The target is an aminotransferase class I/class II domain-containing protein from an Acidimicrobiaceae bacterium.

Target sequence: MAVHGTRAYADAVERTLEVTRAGQAMIEAAPYLDLVMPATLSVLAFRREGWHQADYDVWSQKLLVDGTGLVLPTAIDGEPALRLCIVNPRTNEEDLKIIIDRLA

Starting antibody Fv, with VH and VL each numbered sequentially: VH: QVQLQQPGAELVRPGASVKLSCKASGYDFKYYAINWFKQRPDQGLEWIGRILPLFDWIHYNQKFKDKAILTVDRSSSTAYMQLSSLTSEDSAVYYCTRDNLDYKSKGAYKYWGQGTSVTVSS VL: DVVMTQTPLSLPVSLGDQASISCRSSQTLQYSYGNTYLHWYLQKPGQSPKLLIYKVSNRASGVPDRFSGSGSGTDFTLKISRVEAEDLGVYFCSQGLNGEVTFGGGTKLEIK

Computed backbone of the complex, before any changes:
């Protein structure tokens, strides 16, 4: 089950869900972003107004190269989008805010 | 259940300021932006701005950027809007709303306060 | 600024009639991926607005199926297939393009 017990695992999952909820709130509050779907578990799917595939690709590569993070472009209903998965339990709300701000 | 409570009325003099409150309950206050609206009699609503309490992250309607100041007190789950340099044009009902993330749509608000009627009279 | 124009300003009806309310925007409301942030509200006297329809045609939770929305681009319509007394009030369209919200001037649905 776990090296550190069931409570530590449950706390990590709960933290991930809280951070995902914060991300959903920030995306909805950002005038330049739209959610594609409600957040499910630890996944945020959203779009940047006015961007096409190349915009997402360039942005994602720059984010990775400068060490900020990995946010991969994807396709939803045949249109480009971003999918951000909160899989690292150390990811926090400030990390998400940095990413959201870079999409401005 | 989600509730947004606003005082019913404020009577103020021209040139003064007023600070309107919107006390939230029934949900986790910091994760939902609060929007503010102005409605003069027999007129449509005007969006003033929004604040996300998580980071005090504010977006104003440009028309109101020199009129309104949005703040929150996270410890009391209360949003505030201060209106300054009041004139008769500021006499209106002011509503607060909470973002509704279920609809994935900007401008779609399910939860409204009851409104505060501000009357500016000499 | 996006201007929302509603017609008619007043719509007198008999109970049971069909009602149709028009909303026109000064620019397209289609977001870059086909989303259209056009919404409809009903405000009864002394009450806050109540969301009826979001994104053109989706009924909000608890809204009867006699309400329907349609339209695209700059021209939108709210229809009530059979008006009931609880439907009387002022209807507003609104738009949320780029997170900035504007409302139409309203249409008063009233008994003739």
């Amino acid at each position: 089950m776990a090296v550190h017990g069931t409570r530590a695992y449950a706390d990590a999952v709960e933290r991930t869900l809280e951070v995902t909820r914060a991300g959903q709130a920030m995306i909805e509050a950002a005038p330049y972003l739209d959610l594609v779907m409600p957040a499910t578990l630890s996944v945020l799917a959203f779009r940047r107004e006015g961007w096409h595939q190349a915009d997402y690709d360039v942005w994602s590569q720059k984010l990775l190269v400068d060490g900020t993070g990995l946010v991969l472009p994807t396709a939803i209903d045949g249109e480009p989008a971003l999918r951000l998965c909160i899989v690292n339990p150390r990811t926090n709300e400030e990390d998400l805010k940095i990413i959201i701000d870079r999409l401005a | 259940q989600v509730q947004l409570q606003q005082p019913g009325a404020e009577l103020v003099r021209p040139g003064a300021s007023v600070k309107l409150s919107c006390k939230a309950s029934g949900y986790d206050f910091k994760y939902y932006a609060i929007n503010w609206f102005k409605q003069r009699p027999d007129q449509g609503l005007e969006w003033i701005g929004r604040i996300l309490p998580l980071f005090d992250w504010i977006h104003y309607n440009q028309k109101f950027k020199d009129k309104a100041i949005l703040t929150v007190d996270r410890s009391s789950s209360t949003a505030y809007m201060q209106l300054s340099s009041l004139t008769s044009e500021d006499s209106a009902v002011y509503y607060c709303t909470r973002d509704n993330l279920d609809y994935k749509s900007k401008g779609a608000y399910k939860y409204w306060g009851q409104g505060t009627s501000v009357t500016v009279s000499s | 600024d996006v201007v929302m124009t509603q017609t008619p300003l007043s719509l007198p009806v008999s109970l049971g009639d069909q009602a149709s309310i028009s909303c026109r925007s000064s620019q397209t409301l289609q977001y870059s991926y086909g989303n259209t942030y056009l919404h409809w509200y009903l405000q009864k006297p002394g009450q806050s607005p109540k969301l009826l329809i979001y994104k053109v045609s989706n009924r909000a939770s608890g809204v009867p199926d006699r309400f329907s929305g349609s339209g695209s681009g700059t021209d939108f319509t709210l229809k009530i297939s059979r008006v009931e007394a609880e439907d009387l009030g002022v209807y507003f369209c609104s738009q949320g393009l780029n997170g900035e919200v504007t409302f139409g001037g309203g249409t008063k649905l009233e008994i003739k």

All structures here are computer models, and the effects on binding are predicted from them rather than measured.

The first mutant, VH D28→N/L52→V/F55→K, is predicted to be very harmful relative to the starting design, our initial incumbent. In that design, VH D28 in CDR-H1 forms a salt bridge with target R21. In CDR-H2, L52 rests on target A25, M26 and A29, and F55 lies against target M26, E93, E94 and K97. The mutant cannot be placed reliably on the target. Losing a charge pair and hydrophobic cover together is a plausible cause, but the replacements cannot be judged separately.

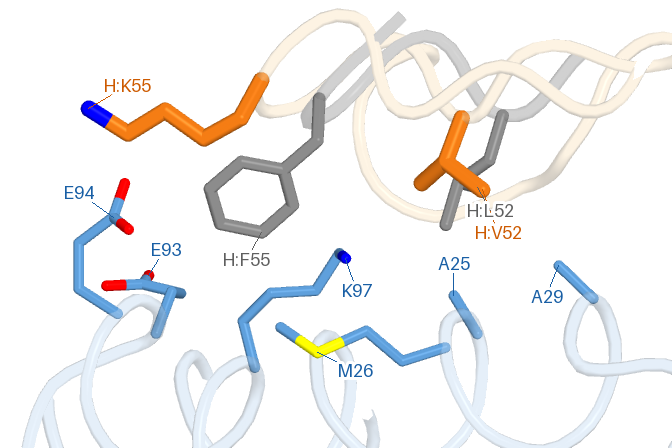
VH F55→K and L52→V beside target A25, M26, A29, E93, E94 and K97, with old side chains in gray, new ones in orange and target residues in blue. The close-ups each come from a single predicted structure, whose polar contacts are dashed; a bond that most other predictions lack is treated as absent in the text.

VH G107→Y, in CDR-H3, is predicted to be helpful. The glycine has no lasting contact with the target, whereas the tyrosine grazes target A30 and P31, and neighbouring VH K106 now settles against target E28. So light a touch hardly explains the gain; replacing a flexible glycine may also steady the loop. This mutant becomes the incumbent.

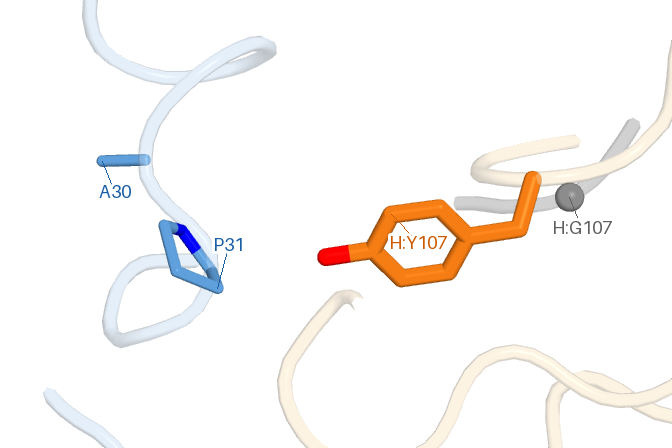
VH G107→Y with target A30 and P31.

For VH Y107→L with VL Y31→N/Y37→K, the prediction is a harmless change with no gain. In CDR-L1, K37 forms salt bridges with target D34 and E49, where the tyrosine hydrogen-bonded to D34, while N31 only brushes those acids. VH L107 loses the tyrosine's light contact. VL Y33 gains a hydrogen bond to target D34, but it and VL S32 give up their earlier ones. Gains and losses may cancel, and the incumbent stays.

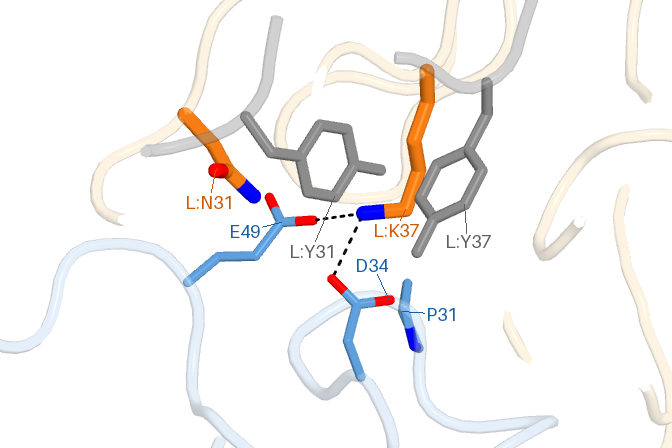
VL Y31→N and Y37→K near target P31, D34 and E49.

VH D28→E/Y103→D/K106→L is predicted to be severely harmful. In the incumbent's CDR-H3, Y103 lies across target L35, V36, M37 and P38. VH K106 leans on target E28, hydrogen-bonds to the backbone of A30 and L33, and pairs with D34. The mutant yields no trustworthy complex. Aspartate is a poor match for a nonpolar patch, leucine's side chain cannot donate hydrogen bonds, and glutamate lengthens the partner of target R21; any of these could contribute.

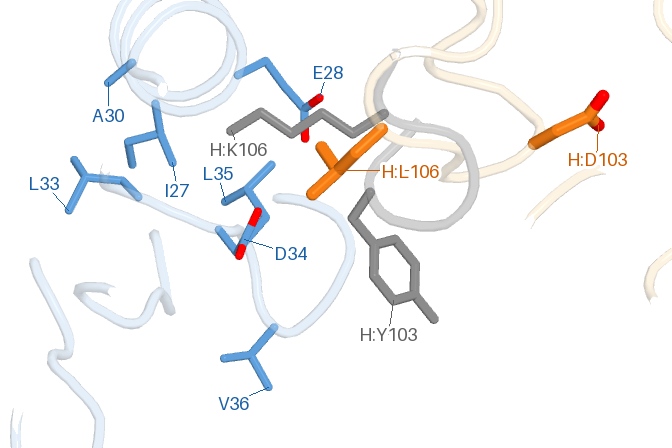
VH K106→L and Y103→D, laid onto the earlier design's pose, with target I27, E28, A30 and L33 to V36.

The CDR-H2 replacement VH L54→F is predicted to be harmless. Leucine contacts target A22 and M26; phenylalanine keeps A22 and exchanges M26 for E93. The position seems to have room for a larger hydrophobic side chain without rewarding it, and the incumbent keeps leucine.

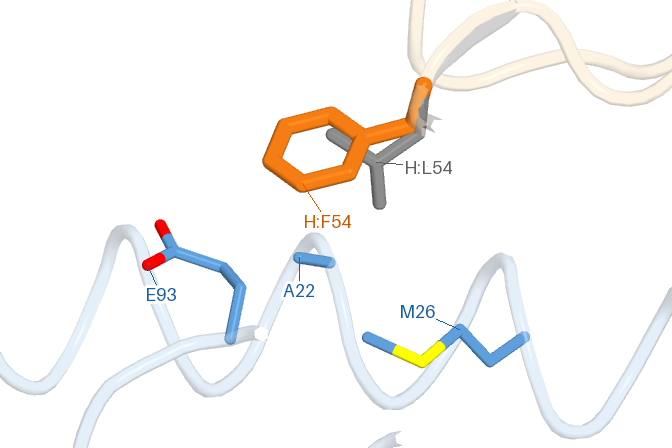
VH L54→F among target A22, M26 and E93.

Combining VH L101→I with VL Y33→L/Y37→L is predicted to be harmful. VL L33 still rests on target R47 but lacks the hydroxyl that bonded to target Y56 and the W51 backbone. VL L37 lets go of target D34. In CDR-H3, I101 only skims target E28, where leucine lay against Q24 and E28. Although VH K106 gains a bond to the target E28 backbone, all three replaced positions lose contact, so none can be singled out.

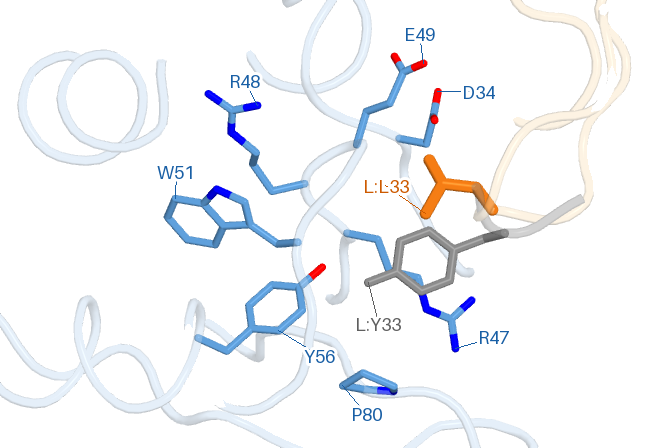
VL Y33→L with target D34, R47, W51 and Y56 among the surrounding residues.

On its own, VL Y33→N is also predicted to be harmful. Tyrosine extends along target R47 to hydrogen-bond with Y56 and the backbone of W51. Asparagine gives up these interactions for glancing contact with target D34 and E49. In this version of CDR-L1, it appears too short for the old partners and poorly placed for new ones.

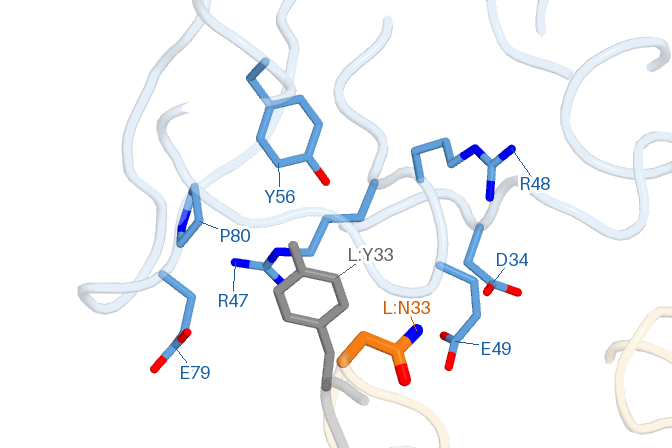
VL Y33→N near target D34, R47, E49 and Y56.

VL Y31→R is predicted to be harmless, though no improvement. The tyrosine simply lies against target E49. Arginine keeps that contact, forms salt bridges with target D34 and E49, and hydrogen-bonds to the target P31 backbone. The contacts do not explain the lack of benefit; perhaps the cost of stripping water from the charges and fixing a flexible side chain offsets them. The replacement is not kept.

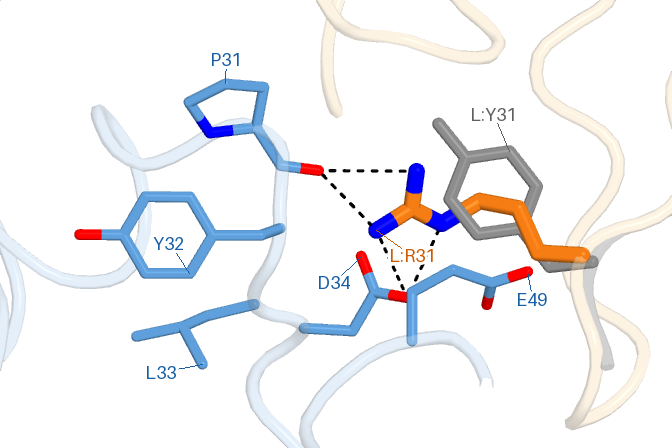
VL Y31→R facing target P31, Y32, L33, D34 and E49.

A strongly harmful effect is predicted for VH K106→Y. The lysine bonds to the backbone of target A30 and L33, just beyond a helix, and forms a salt bridge with target D34. With tyrosine there, no dependable binding arrangement emerges. Exposed backbone carbonyls suit a slender side chain with a positive tip, and a rigid, neutral ring probably cannot serve them in the same way.

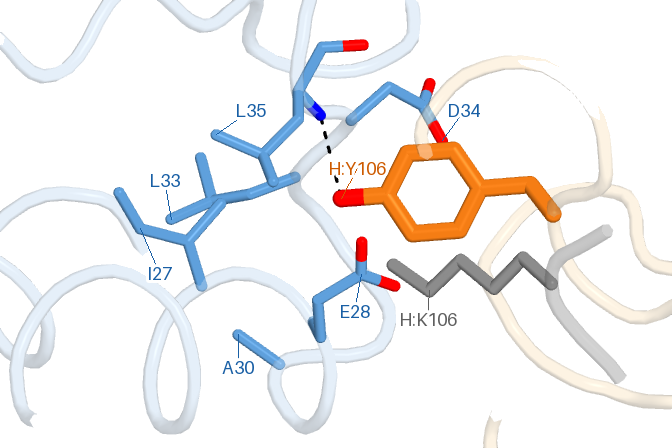
VH K106→Y with target I27, E28, A30, L33, D34 and L35.

VH W57→I together with VL Y31→N/Y33→N is predicted to be helpful. VL N31 hydrogen-bonds to target D34 and E49, and VL N33 bonds to D34 while staying against target R47. The unchanged VL N35 also gains a bond to D34, although the bonds from VL Y33 to target W51 and Y56, and from VL S32 to E49, disappear. In CDR-H2, I57 keeps the tryptophan's contacts with target M26 and K97 but not A29, A30 or I100. Elsewhere, VH K30 and Y31 pick up a salt bridge and a hydrogen bond, respectively, to target E93.

Recall that VL Y33→N alone is predicted to be harmful. A smaller neighbour at VL 31 may let the loop gather its amides around target D34, but VH W57→I is never tested alone, so the credit belongs to the combination. All three replacements pass into the new incumbent, alongside VH Y107.

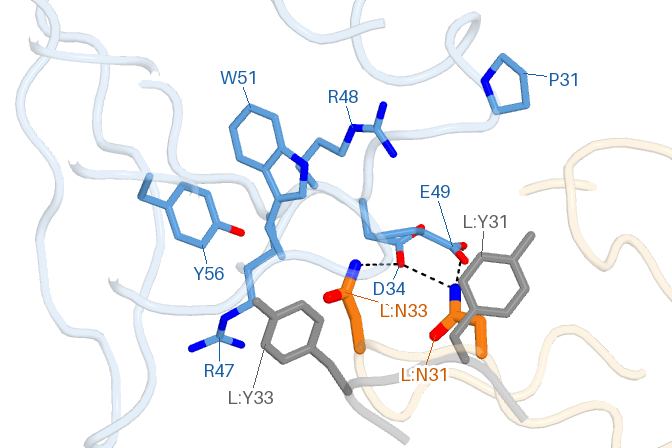
VL Y33→N and Y31→N with target D34, R47, E49, W51 and Y56.

The mutant VL N31→S/S32→V/Y37→N is predicted to be harmful. VL S31 loses the hydrogen bonds to target D34 and E49, and VL N37 no longer holds D34. VL V32 lies against target E49 and G50 and bonds to E49 through its backbone, and VL N33 also gains a bond to E49. These additions apparently fail to make up for the thinner network around target D34.

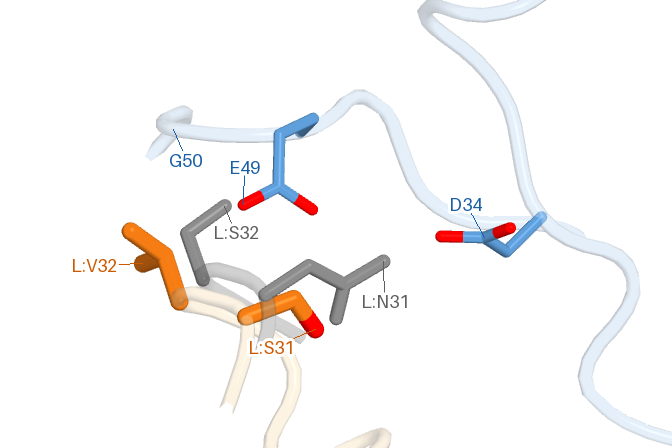
VL S32→V and N31→S beside target D34, E49 and G50.

Removing a hydroxyl with VH Y103→F is predicted to be harmless. Phenylalanine covers target L35, V36, M37 and P38 just as tyrosine does, which suggests that the ring does the work on this nonpolar stretch. With nothing gained, the incumbent retains tyrosine.

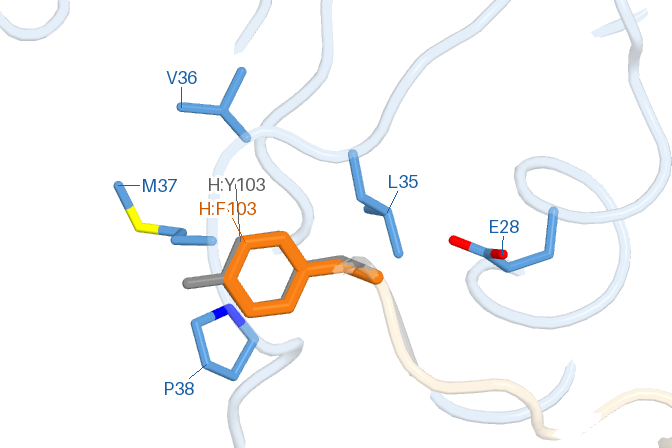
VH Y103→F with target E28 and L35 to P38.

VH F55→S is predicted to do harm. The phenylalanine spans target M26, E93, E94 and K97, whereas serine reaches only K97. VH L54 gains contact with target E93, but VH Y31 loses its hydrogen bond to that residue. Glutamate and lysine have nonpolar stems beneath their charges, and together with methionine these probably make a better seat for a ring than for a small polar group.

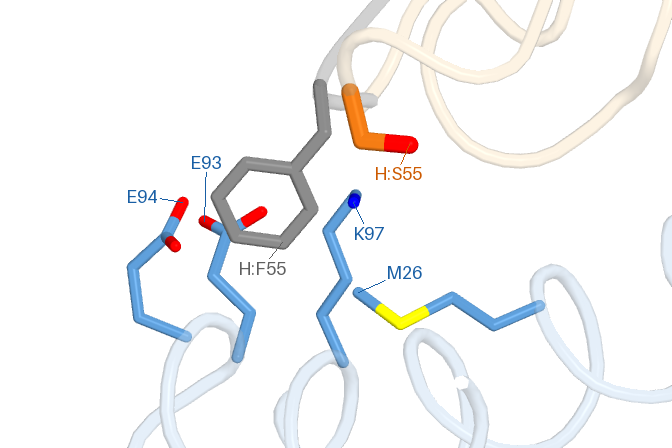
VH F55→S among target M26, E93, E94 and K97.

The prediction for VH L54→F/Y103→F with VL G99→P is very harmful. In the incumbent, VH L54 meets target A22 and M26, VH Y103 covers target L35 to P38, and VL G99 in CDR-L3 just grazes target P31. The mutant has no reliable bound model. Each phenylalanine is predicted to be harmless alone, although VH F54 only in an earlier incumbent. Suspicion therefore falls on proline, which could distort the loop by restricting its backbone, but a combined effect remains possible.

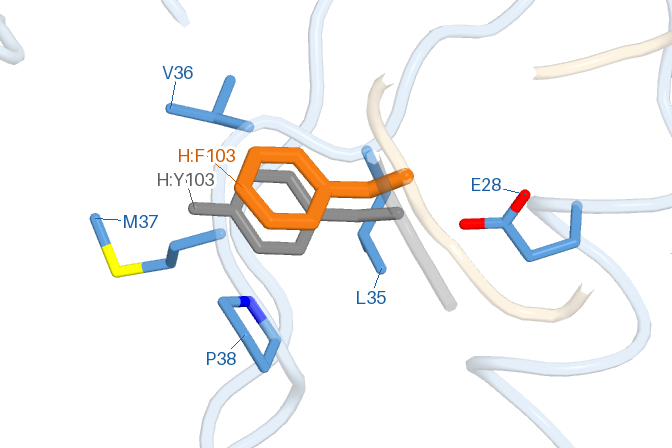
The VH Y103→F replacement of this mutant, near target E28, L35, V36, M37 and P38.

VH Y103→V plus VL S32→R/Y37→G is predicted to be harmful. Valine keeps part of the nonpolar patch but misses target V36. VL R32 rests on target E49 in place of serine's bond to the G50 backbone, and VL G37 has no side chain to offer target D34. VL N31 also loses target E49, while VL N33 switches its hydrogen bond from target D34 to R47. Both the reduced cover and the disturbed polar network may matter.

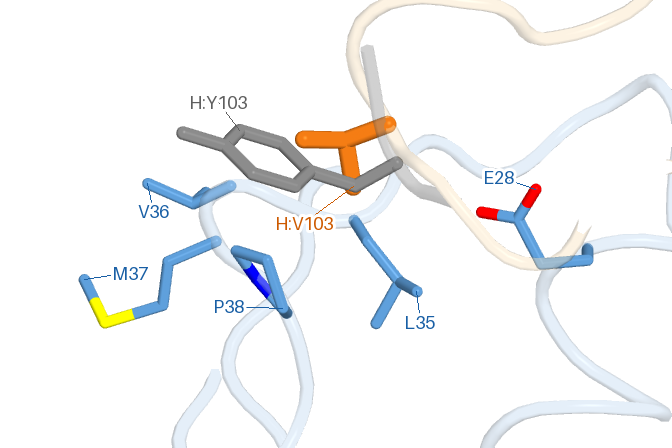
VH Y103→V alongside target E28 and L35 to P38.

The single replacement VH K106→N is predicted to be highly harmful. Asparagine makes only faint contact with target E28 and D34, and the lysine's bonds to the target backbone at A30 and L33 vanish. VH L101 loses its contact with target E28 and VL Y37 its close fit against D34, although VL S32 regains bonds to target E49. Polarity alone seems insufficient: as with tyrosine, what is missing is probably lysine's flexible reach and positive charge.

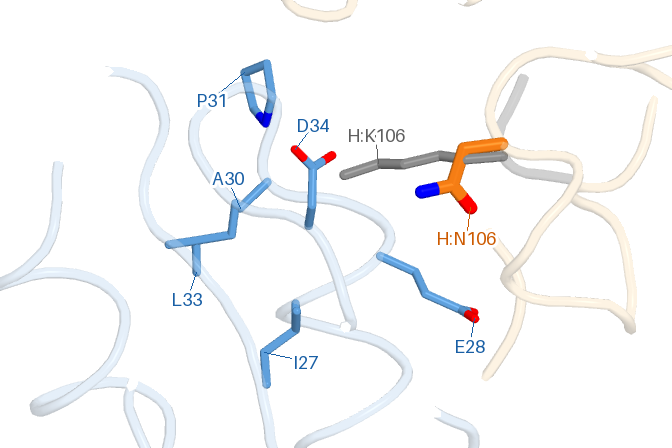
VH K106→N with target E28, A30, L33 and D34 among its neighbours.

VH L101→Q is predicted to be harmless, leaving the design about level. Leucine lies against target Q24 and E28; glutamine keeps E28 and hydrogen-bonds to target R21. VH Y32 also bonds to R21, but VH D28 loses its salt bridge there. The target arginine appears to trade partners without net benefit, and the incumbent stands.

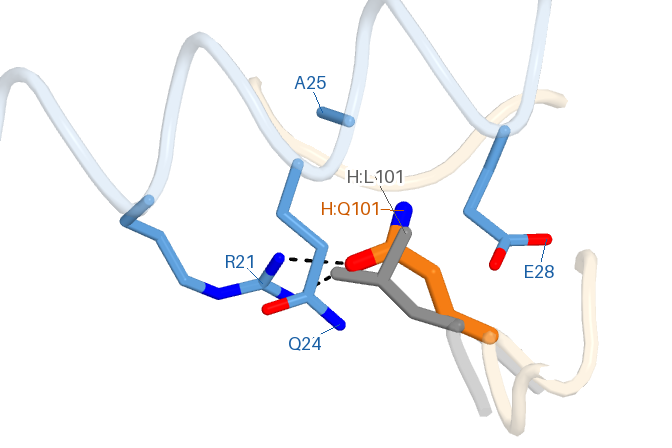
VH L101→Q near target R21, Q24, A25 and E28.

VH Y31→W/L54→Y with VL N31→Y is predicted to be severely harmful. In the incumbent, VH Y31 sits on target R21, A22 and A25 and bonds to E93, VH L54 adjoins target A22 and M26, and VL N31 links target D34 and E49. The mutant cannot be positioned with confidence. Every replacement adds bulk, so crowding is plausible. The mutant also restores the pairing of VL Y31 with N33 that fares poorly in the earlier single replacement, though no one cause is isolated.

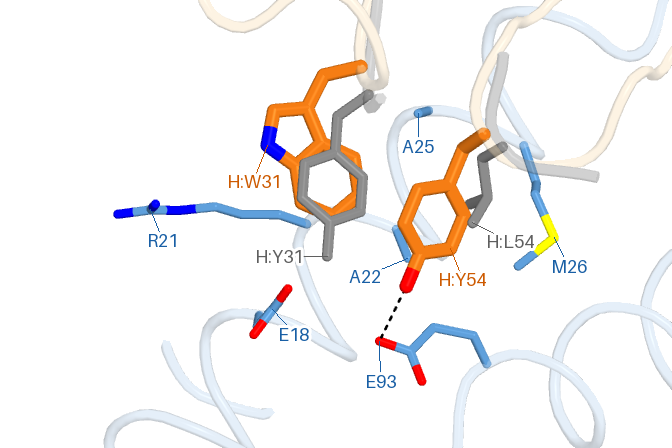
VH Y31→W and L54→Y with target E18, R21, A22, A25, M26 and E93.

The best design overall carries VH W57→I/G107→Y and VL Y31→N/Y33→N. It is predicted to bind far better than the starting design, and its interface is modelled with confidence.

Final sequence: VH: QVQLQQPGAELVRPGASVKLSCKASGYDFKYYAINWFKQRPDQGLEWIGRILPLFDIIHYNQKFKDKAILTVDRSSSTAYMQLSSLTSEDSAVYYCTRDNLDYKSKYAYKYWGQGTSVTVSS VL: DVVMTQTPLSLPVSLGDQASISCRSSQTLQNSNGNTYLHWYLQKPGQSPKLLIYKVSNRASGVPDRFSGSGSGTDFTLKISRVEAEDLGVYFCSQGLNGEVTFGGGTKLEIK

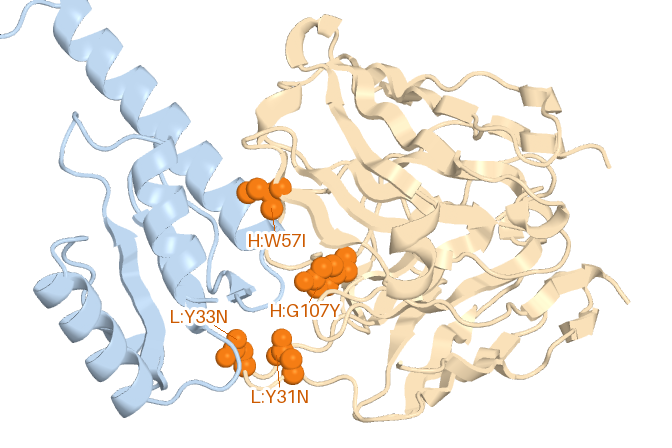
The whole final complex, with the target in pale blue, the binder in pale orange and side chains that differ from the start as orange spheres.

Against this target, the predictions most clearly favor lysine at VH 106, reaching the target backbone at A30 and L33. They also favor hydrophobic cover in two places. Around target M26, VH F55 is joined by VH L52, L54 and I57, with phenylalanine tolerated at 54. Over target L35 to P38, either tyrosine or phenylalanine serves at VH 103. Tyrosine is preferred to glycine at VH 107, while VH 101 accepts leucine or glutamine. In the favored design, VH D28 pairs with target R21, and VH K30 and Y31 engage target E93.

Around target D34 and E49, the predictions favor neutral hydrogen-bond donors acting together: VL N31, N33, N35 and Y37. Mutants that add salt bridges there show no predicted advantage. The changes to avoid are replacing VH K106, shrinking VH F55 to a small polar residue, and introducing VL N33 while VL 31 is still tyrosine. On weaker evidence, drawn only from combined replacements, the predictions also disfavor side chains at VL 37 that lose target D34, proline at VL 99, and added bulk at VH 31 and 54 together.